Student: The binder covers a surface of a bacterial DUF1036 domain-containing protein where strands display two tryptophans and a valine, bordered by loops carrying hydrophobic and charged side chains.

The target sequence is MKASDGRTHRRATRFLLAFALLAILSAPARADFRVCNKTHALINIAVGTDAGEAFKTEGWWVATPGSCATPIRGPLKSRFVYLYATDIDGVDLVTGTATMCIDRGKFTAFGADNCWRRGLQAVTFAEIDTLDSSDWTTFLTDPRK

The starting design, a 75-residue minibinder, is MEPFRVQLEIQDDNKVELYAKLDEDENTYYLYYKDEDGDEVYVGYADADSKFDEVYFFMKGGLTFKQEVKFKKLD

Co-folded model of the target and the binder:
């Protein structure tokens, strides 16, 4: 009895075609950490990420009103990203409790301890919960609601 | 001197468009954008002798931070 040869072959062919169509329709999604400026002022941005043995802080990105910056490119690898942002008047645009190090000019700093002794400044970063998403956008708004 | 438009690339892909206006007494270009009311909002400066190899942006507490930039004059 050769009851199923043609049906089995046709079912396999249909599954392969369906997979090919799904692959064509499945464009890669962008996966970045973006900061969008919804304030009326230019903002300065620094970010902190878990770099394994220590937190890493980096600066600076700049965004004019209505524009965005992308401080972290590629899929997010940690649930929490740390964000520091000020406007030109020095108004902090985020509220947080995580003290980390920054510097003047372009910087990369490892570790959140002893900022002053290392010639760095200690400032408070906000902890952004990305909810384990690989892609995240934070919108900064005028704090004077 | 008439203000002119500039594009500053601060980090790869972080491009910011501003106006630059020369203050001849200070030998300094002041950088600004125009708000919704058309008012000039100053955000930093560049020493005119630096030819925009580096700029200083204003930040909290009256401090500035220095950035090495790629400069492009816009039309």
């Amino acid at each position: 009895m050769k009851a199923s040869d043609g049906r089995t072959h046709r079912r396999a062919t249909r599954f392969l075609l369906a997979f090919a169509l799904l692959a064509i329709l499945s464009a890669p999604a962008r996966a970045d950490f973006r900061v969008c400026n919804k304030t009326h002022a230019l903002i300065n941005i620094a970010v902190g990420t878990d770099a394994g043995e220590a937190f890493k802080t980096e600066g600076w990105w700049v965004a004019t009103p209505g524009s965005c910056a992308t401080p972290i490119r590629g899929p997010l690898k940690s649930r929490f990203v740390y964000l520091y942002a000020t406007d030109i008047d020095g108004v902090d645009l985020v509220t947080g409790t995580a003290t980390m190090c920054i510097d003047r000019g372009k910087f990369t700093a490892f570790g959140a301890d002893n900022c002053w002794r290392r010639g760095l400044q200690a400032v408070t970063f906000a902890e952004i919960d990305t909810l384990d998403s690989s892609d995240w956008t934070t919108f900064l708004t005028d704090p004077r609601k | 001197m008439e203000p002119f438009r500039v594009q500053l690339e601060i980090q790869d892909d972080n491009k910011v468009e501003l106006y630059a206006k020369l203050d001849e007494d200070e030998n300094t270009y002041y950088l600004y954008y125009k708000d919704e009311d058309g008012d000039e909002v100053y955000v930093g400066y560049a020493d005119a002798d630096s030819k925009f190899d580096e700029v200083y942006f204003f930040m909290k507490g009256g401090l500035t931070f220095k950035q090495e930039v790629k400069f492009k004059k816009l039309d």

How do they meet?

Tutor: Every structure and binding outcome here is computed, and none is measured. The binder's Ile10, Val16 and Phe57 gather around target Val62, while its Met59 and Phe65 rest against target Trp60. Binder Gln11 and Asn14 touch target Trp61 and hydrogen-bond to the neighbouring backbone, and binder Asp13 forms a salt bridge with target Arg73.

Student: What do phenylalanine in place of the binder's Gln11 and glycine in place of its Asn14 do to affinity?

Tutor: They lower predicted affinity sharply, and no reliable binding pose emerges. Both original residues touch target Trp61 and bond to the target's backbone. Neither replacement has a side chain that can hydrogen-bond, which may explain the loss, though their effects cannot be separated.

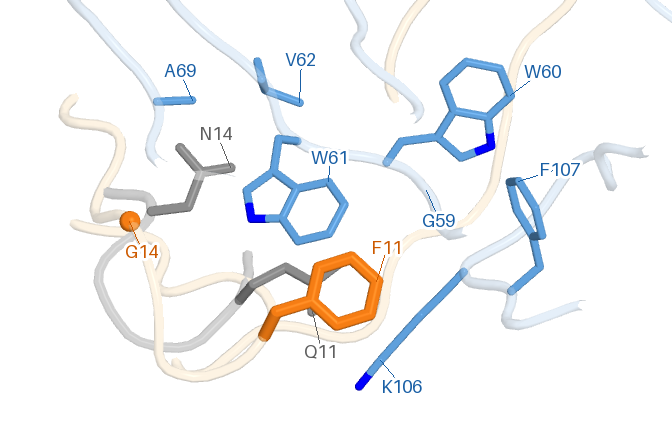
Phenylalanine in place of Gln11 and glycine in place of Asn14, with old side chains gray, new ones orange and target residues, including Trp60, Trp61 and Val62, blue. These views use one predicted model apiece and draw its polar contacts as dashes; the text counts only contacts that most of the models share.

Student: Is serine in place of binder Thr64 likely to strengthen binding?

Tutor: No, it is predicted to be neutral. This strand 6 threonine only grazes target Arg104, and serine makes no lasting contact, so the methyl group seems dispensable. The starting sequence remains the working design, which changes only when a variant improves on it.

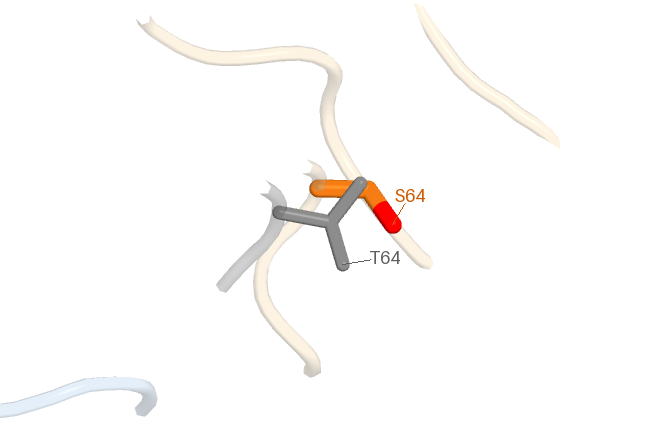
Serine in place of binder Thr64, with no target residue near enough to draw.

Student: Should asparagine in place of Leu18, with leucine in place of Met59, be avoided?

Tutor: Yes, predicted binding drops steeply, with no dependable pose. Binder Met59 normally lies against target Trp60, while Leu18 brushes target Leu42 and Thr64. Branched leucine may fit the tryptophan less well, or polar asparagine may unsettle binder strand 2.

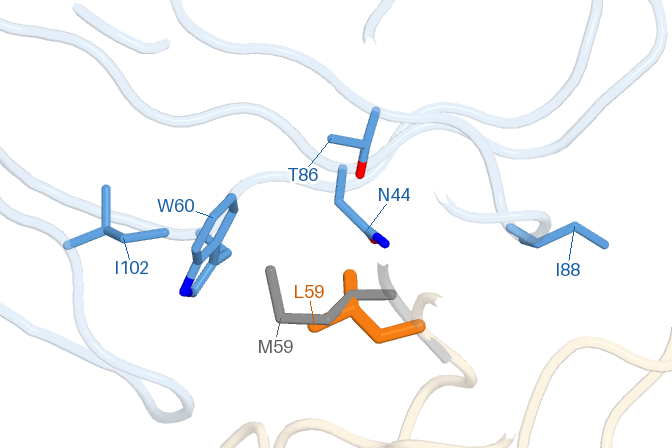
Leucine in place of Met59, near target Asn44, Trp60 and Ile88.

Student: Does the variant with aspartate in place of Asn14 and isoleucine in place of Phe58 bind less well than the working design?

Tutor: No, it is predicted to bind better, and both substitutions are kept. Binder Asp14 still touches target Trp61, but exchanges a bond to the target's Val62 backbone for one to its Thr70 backbone, meets its Ala69 and forms a salt bridge with its Arg73. Binder position 58 trades a backbone bond to target Asn44 for packing against target Ile88. The new charge pair plausibly helps, but either substitution could contribute.

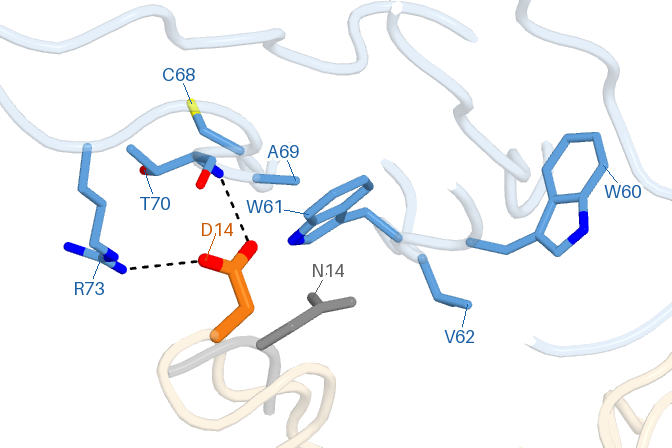
Aspartate in place of Asn14, near target Trp61, Ala69, Thr70 and Arg73.

Student: How would you characterise the outcome of proline in place of Val16, asparagine in place of Tyr33, isoleucine in place of Val41 and histidine in place of Phe65?

Tutor: Greatly impaired binding is predicted, and the binder cannot be placed reliably. Its Val16, Tyr33 and Phe65 normally cover target Val62, Pro65 and Trp60 respectively, while its Val41 skims target Ile88. Proline removes a backbone hydrogen-bond donor from strand 2, making it a suspect, though an unproven one.

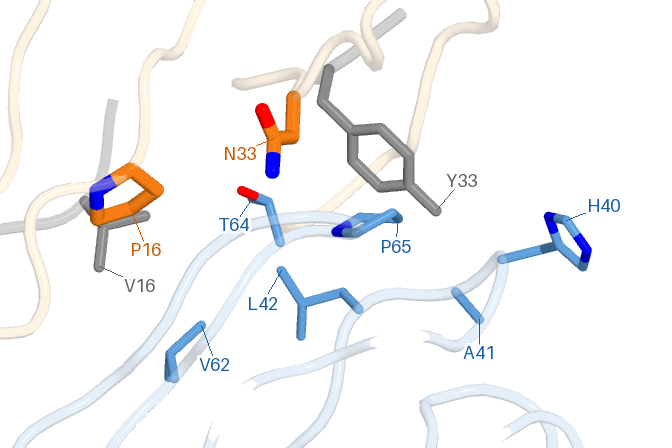
Asparagine in place of Tyr33 and proline in place of Val16, overlaid on the earlier pose near target His40, Val62 and Pro65.

Student: What happens to affinity with aspartate in place of Ile10, glutamate in place of Asp13, glutamine in place of Asp14 and valine in place of Ile58?

Tutor: Computed affinity falls a long way, and the pose becomes uncertain. A charge arrives where binder Ile10 lies against target Trp61 and Val62, and another disappears where binder Asp14 pairs with target Arg73. Either could be costly, though the milder substitutions beside target Arg73 and Ile88 may also count.

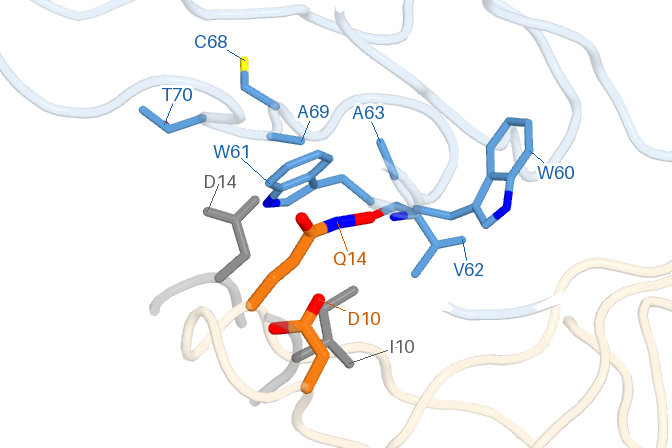
Glutamine in place of Asp14 and aspartate in place of Ile10, near target Trp61, Val62 and Thr70.

Student: Are leucine in place of Lys34, glutamate in place of Lys51 and lysine in place of Ile58 likely to strengthen binding?

Tutor: Yes, that is the prediction, and all three enter the working design. Binder positions 34 and 51 have no persistent target contact before or after. Lys58 meets target Ile88 as isoleucine does, presumably through its hydrocarbon stem, and binder Phe65 now reaches target Val62. These small differences do not clearly explain the gain.

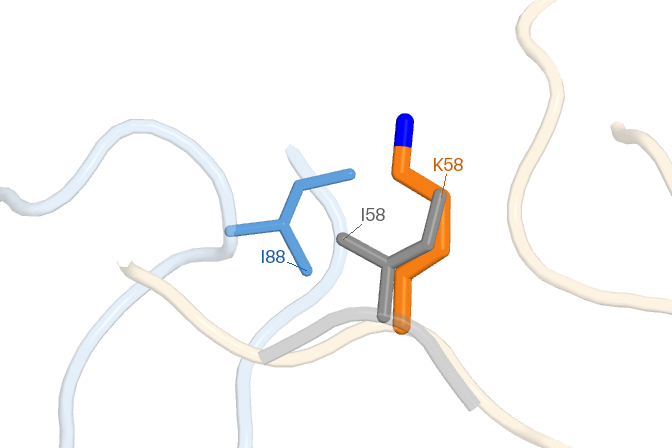
Lysine in place of Ile58, beside target Ile88.

Student: Should aspartate in place of Leu63 be avoided?

Tutor: Yes, modelled binding drops. This strand 6 leucine leans on target Arg104, and aspartate keeps that contact and adds a salt bridge, so the contacts do not explain the decline. Perhaps aspartate's poor fit to strands outweighs the attraction.

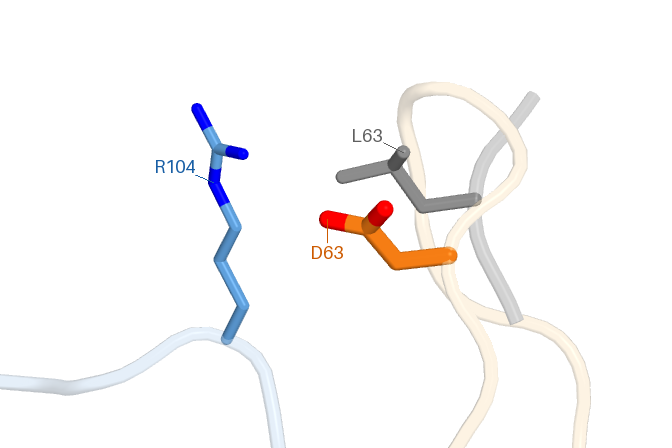
Aspartate in place of Leu63, beside target Arg104.

Student: Does the variant with glutamate in place of Leu63 bind less well than the working design?

Tutor: No, it is expected to bind about as well. Glutamate also forms a salt bridge with target Arg104, and its longer side chain may suit the strand better than aspartate's. The charge pair brings no net gain, so leucine stays.

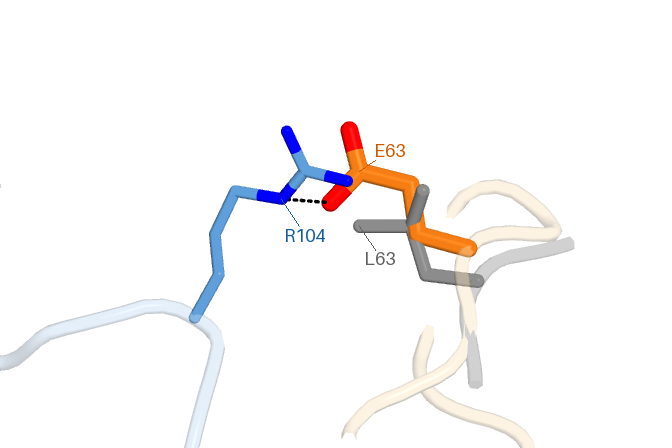
Glutamate in place of Leu63, beside target Arg104.

Student: How would you characterise methionine in place of Val16?

Tutor: It impairs predicted binding. Valine on strand 2 sits against target Val62, whereas methionine only skims the target's Val62, Thr64 and Ser67. Binder Gln11 and Asp14 also lose their packing against target Trp61, suggesting that the longer side chain displaces its neighbours.

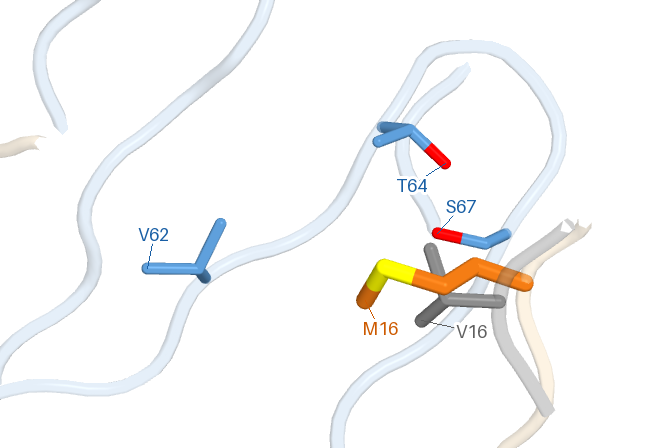
Methionine in place of Val16, with the old binder overlaid on the new pose near target Val62, Thr64 and Ser67.

Student: What does methionine in place of Leu63 do to affinity?

Tutor: Nothing meaningful; predicted affinity holds steady. Methionine touches target Arg104 more lightly than leucine, so close packing here seems to matter little. The working design keeps leucine.

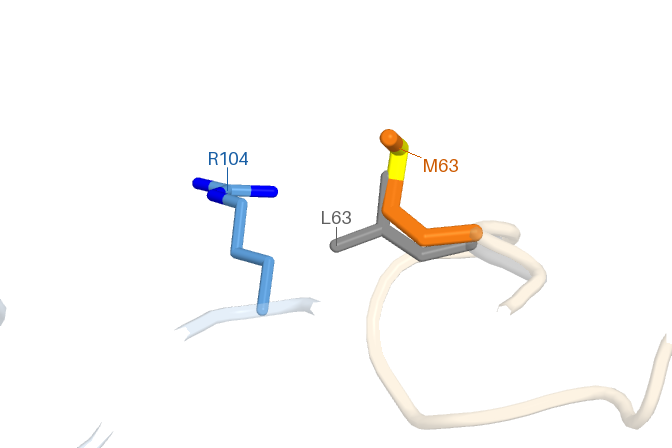
Methionine in place of Leu63, beside target Arg104.

Student: Is methionine in place of Asp13 likely to strengthen binding?

Tutor: No, it is predicted to weaken it. Methionine lies against target Thr70 and Arg73, but the position's backbone bond to that arginine goes. Next door, binder Asp14 loses its salt bridge and its contact with target Trp61. An acidic residue may help hold this stretch of strand 2 in position.

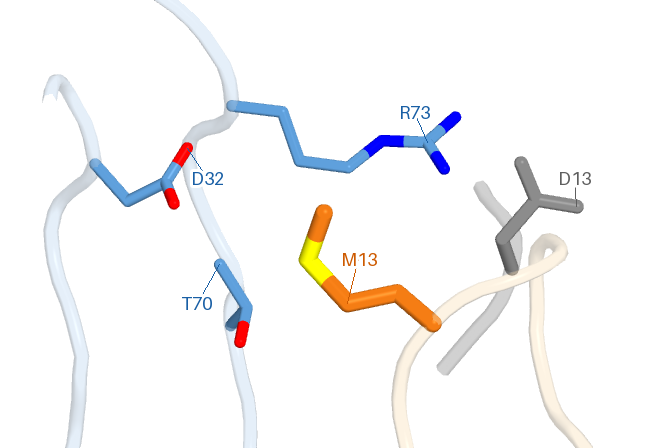
Methionine in place of Asp13, near target Asp32, Thr70 and Arg73.

Student: Should proline in place of Asp14, with histidine in place of Glu17, be avoided?

Tutor: Yes, computed binding drops heavily, leaving no trustworthy pose. Binder Glu17 scarcely reaches target Thr64, but Asp14 engages the target's Trp61, Ala69, Thr70 and Arg73. Proline removes that charge and constrains the backbone, so it seems the likelier cause, though it is not tested alone.

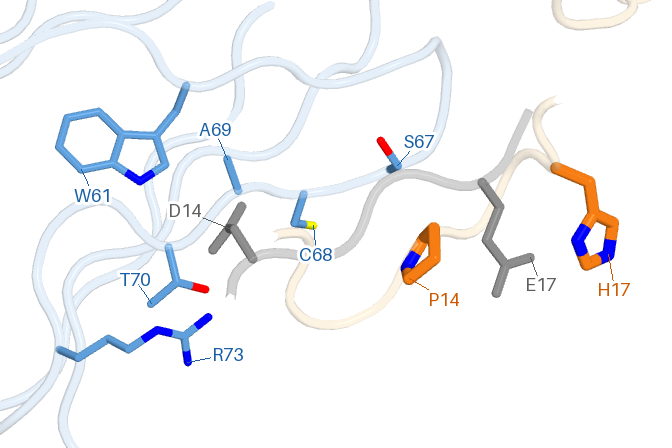
Proline in place of Asp14 and histidine in place of Glu17, overlaid on the earlier pose near target Trp61, Thr70 and Arg73.

Student: With aspartate in place of Ile10, proline in place of Asp14 and aspartate in place of Met59, does the variant bind less well than the working design?

Tutor: Yes, far less well by prediction, and no convincing complex forms. Binder Ile10 lightly touches target Trp60 through Val62, and Met59 rests on target Asn44 and Trp60. Carboxylates would probably shed water there with little in return, while proline forfeits the salt bridge to target Arg73.

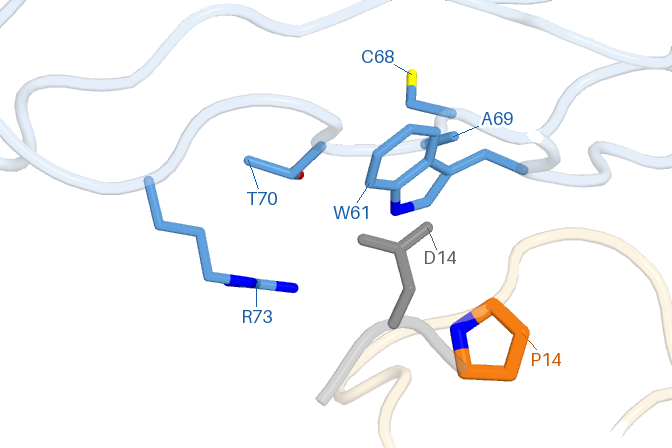
Proline in place of Asp14, overlaid on the earlier pose near target Trp61, Ala69 and Arg73.

Student: How would you describe the outcome of isoleucine in place of Tyr33?

Tutor: Predicted binding is essentially unchanged. Isoleucine on strand 3 keeps the contact with target Pro65 but loses the hydrogen bond to the backbone of target His40, which binder Glu36 now touches. That bond seems dispensable or compensated. Tyrosine stays.

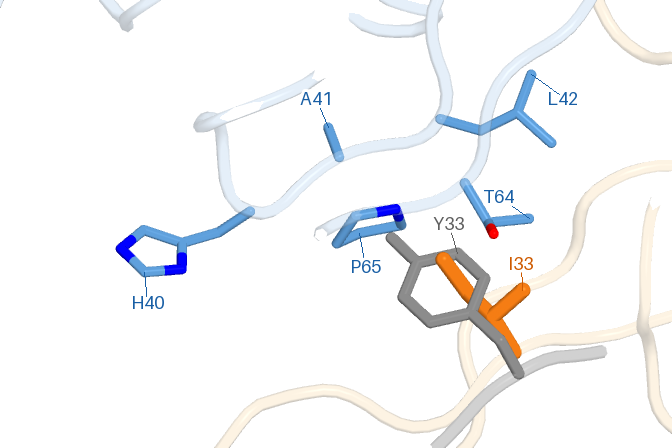
Isoleucine in place of Tyr33, near target His40, Leu42 and Pro65.

Student: What does asparagine in place of Gln11 do to affinity?

Tutor: It raises predicted affinity and joins the working design. The shorter amide in this loop still bonds to the backbone of target Trp60 and touches target Trp61. Binder Asp13 regains its salt bridge to target Arg73, and binder Lys58 gains a backbone bond to target Asn44, so the whole binder may sit more snugly.

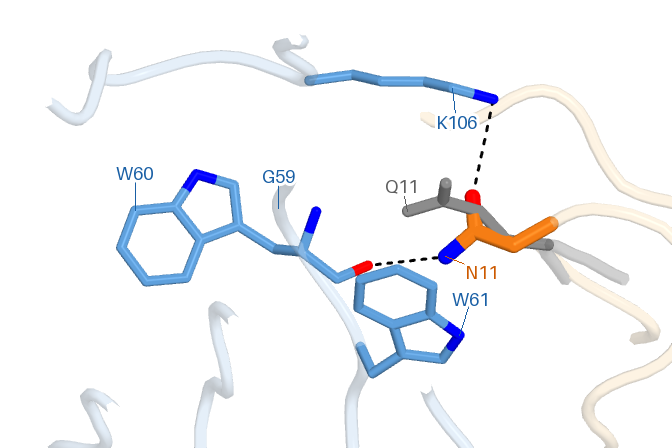
Asparagine in place of Gln11, near target Trp60, Trp61 and Lys106.

Student: Are glutamate in place of Asp13, phenylalanine in place of Lys58, aspartate in place of Met59 and serine in place of Gly61 likely to strengthen binding?

Tutor: No, they are expected to weaken it greatly. Binder Glu13 keeps the salt bridge to target Arg73, and Ser61 merely brushes target Gly90. However, Phe58 loses the backbone bond to target Asn44, and Asp59 leaves the target's Trp60 for its Ile88 and Gly90. Losing methionine's cover of the tryptophan is a plausible contributor.

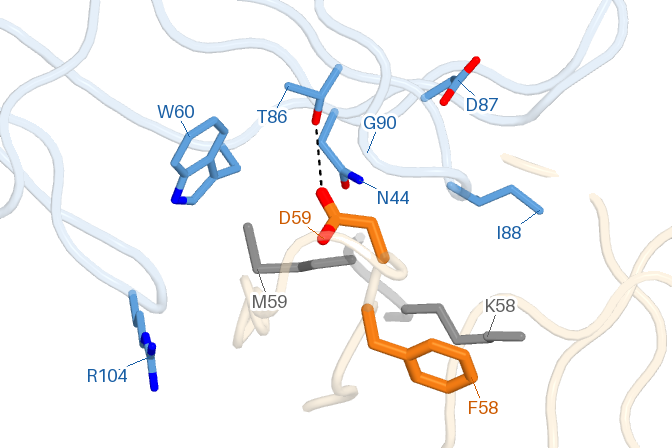
Aspartate in place of Met59 and phenylalanine in place of Lys58, near target Asn44, Trp60, Ile88 and Gly90.

Student: Should I avoid combining glutamate in place of Asp13, glycine in place of Glu17, arginine in place of Gly61 and histidine in place of Phe65?

Tutor: No, this boosts predicted binding, and all four are kept. Binder His65 holds a ring against the target's Trp60, gives up its Val62, touches its Gly105 and hydrogen-bonds to its Asn44. Binder Glu13 preserves the salt bridge to target Arg73, while Gly17 and Arg61 remain at the fringe. A polar ring may suit this mixed surface, but no variant isolates it.

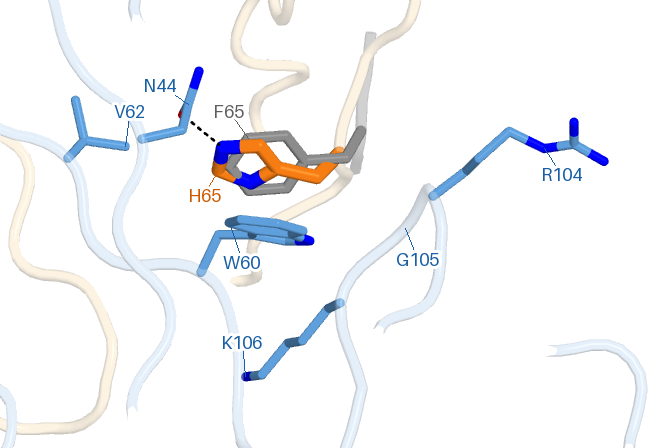
Histidine in place of Phe65, near target Asn44, Trp60 and Gly105.

Student: With phenylalanine in place of Asp14, arginine in place of Lys60, leucine in place of Lys66 and arginine in place of Gln67, does the variant bind less well than the working design?

Tutor: Yes, it is modelled as binding far less well, in a shifted pose. Binder positions 14, 66 and 67 make no stable target contact, giving up the salt bridge from Asp14 to target Arg73 and the bond from Gln67 to target Trp60's backbone. Binder Arg60 trades the target's Gly90 for its Asn44, Trp60, Thr86 and Gln121, but binder Val16 leaves target Val62. The new contacts apparently cannot replace the old.

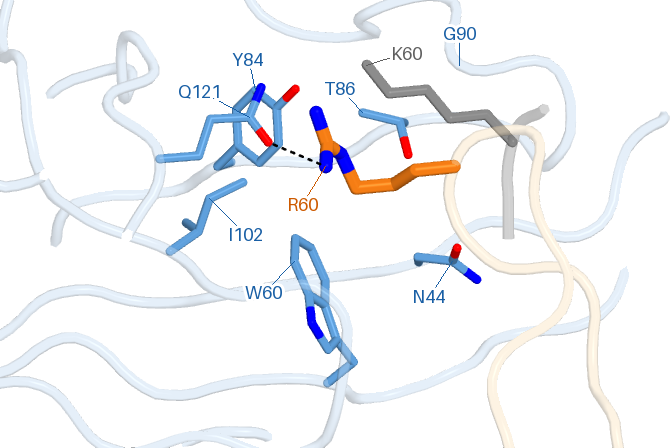
Arginine in place of Lys60, near target Asn44, Trp60, Thr86 and Gln121.

Student: Which design comes out best overall?

Tutor: The current working design, predicted to bind far better than the start. It carries the new residues Asn11, Glu13, Asp14, Gly17, Leu34, Glu51, Lys58, Arg61 and His65.

Its sequence is MEPFRVQLEINDEDKVGLYAKLDEDENTYYLYYLDEDGDEVYVGYADADSEFDEVYFKMKRGLTHKQEVKFKKLD

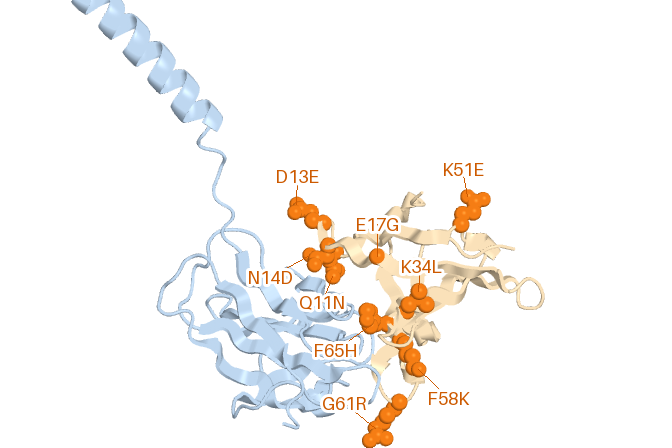
The final complex, with the target pale blue, the binder pale orange and side chains that differ from the start as orange spheres.

Student: So what does this target want from a binder?

Tutor: The predictions favor hydrophobic cover for its central strands: binder Ile10, a compact Val16 and Phe57 around target Val62, and Met59 against target Trp60. Around that core they favor a short amide at binder position 11, bonding to the target's backbone, and acidic residues at 13 and 14, facing target Arg73. Histidine at binder position 65 appears to suit target Trp60 and Asn44, although the evidence for positions 10, 14, 59 and 65 comes only from combined substitutions, and Phe57 is never varied.

Binder positions 33, 63 and 64 tolerate some change, and an added salt bridge to target Arg104 brings no predicted benefit. The predictions argue against methionine at binder positions 13 or 16 and aspartate at 63. Less directly, they argue against proline in strand 2, aspartate at hydrophobic positions 10 and 59, and giving up the charge at 14.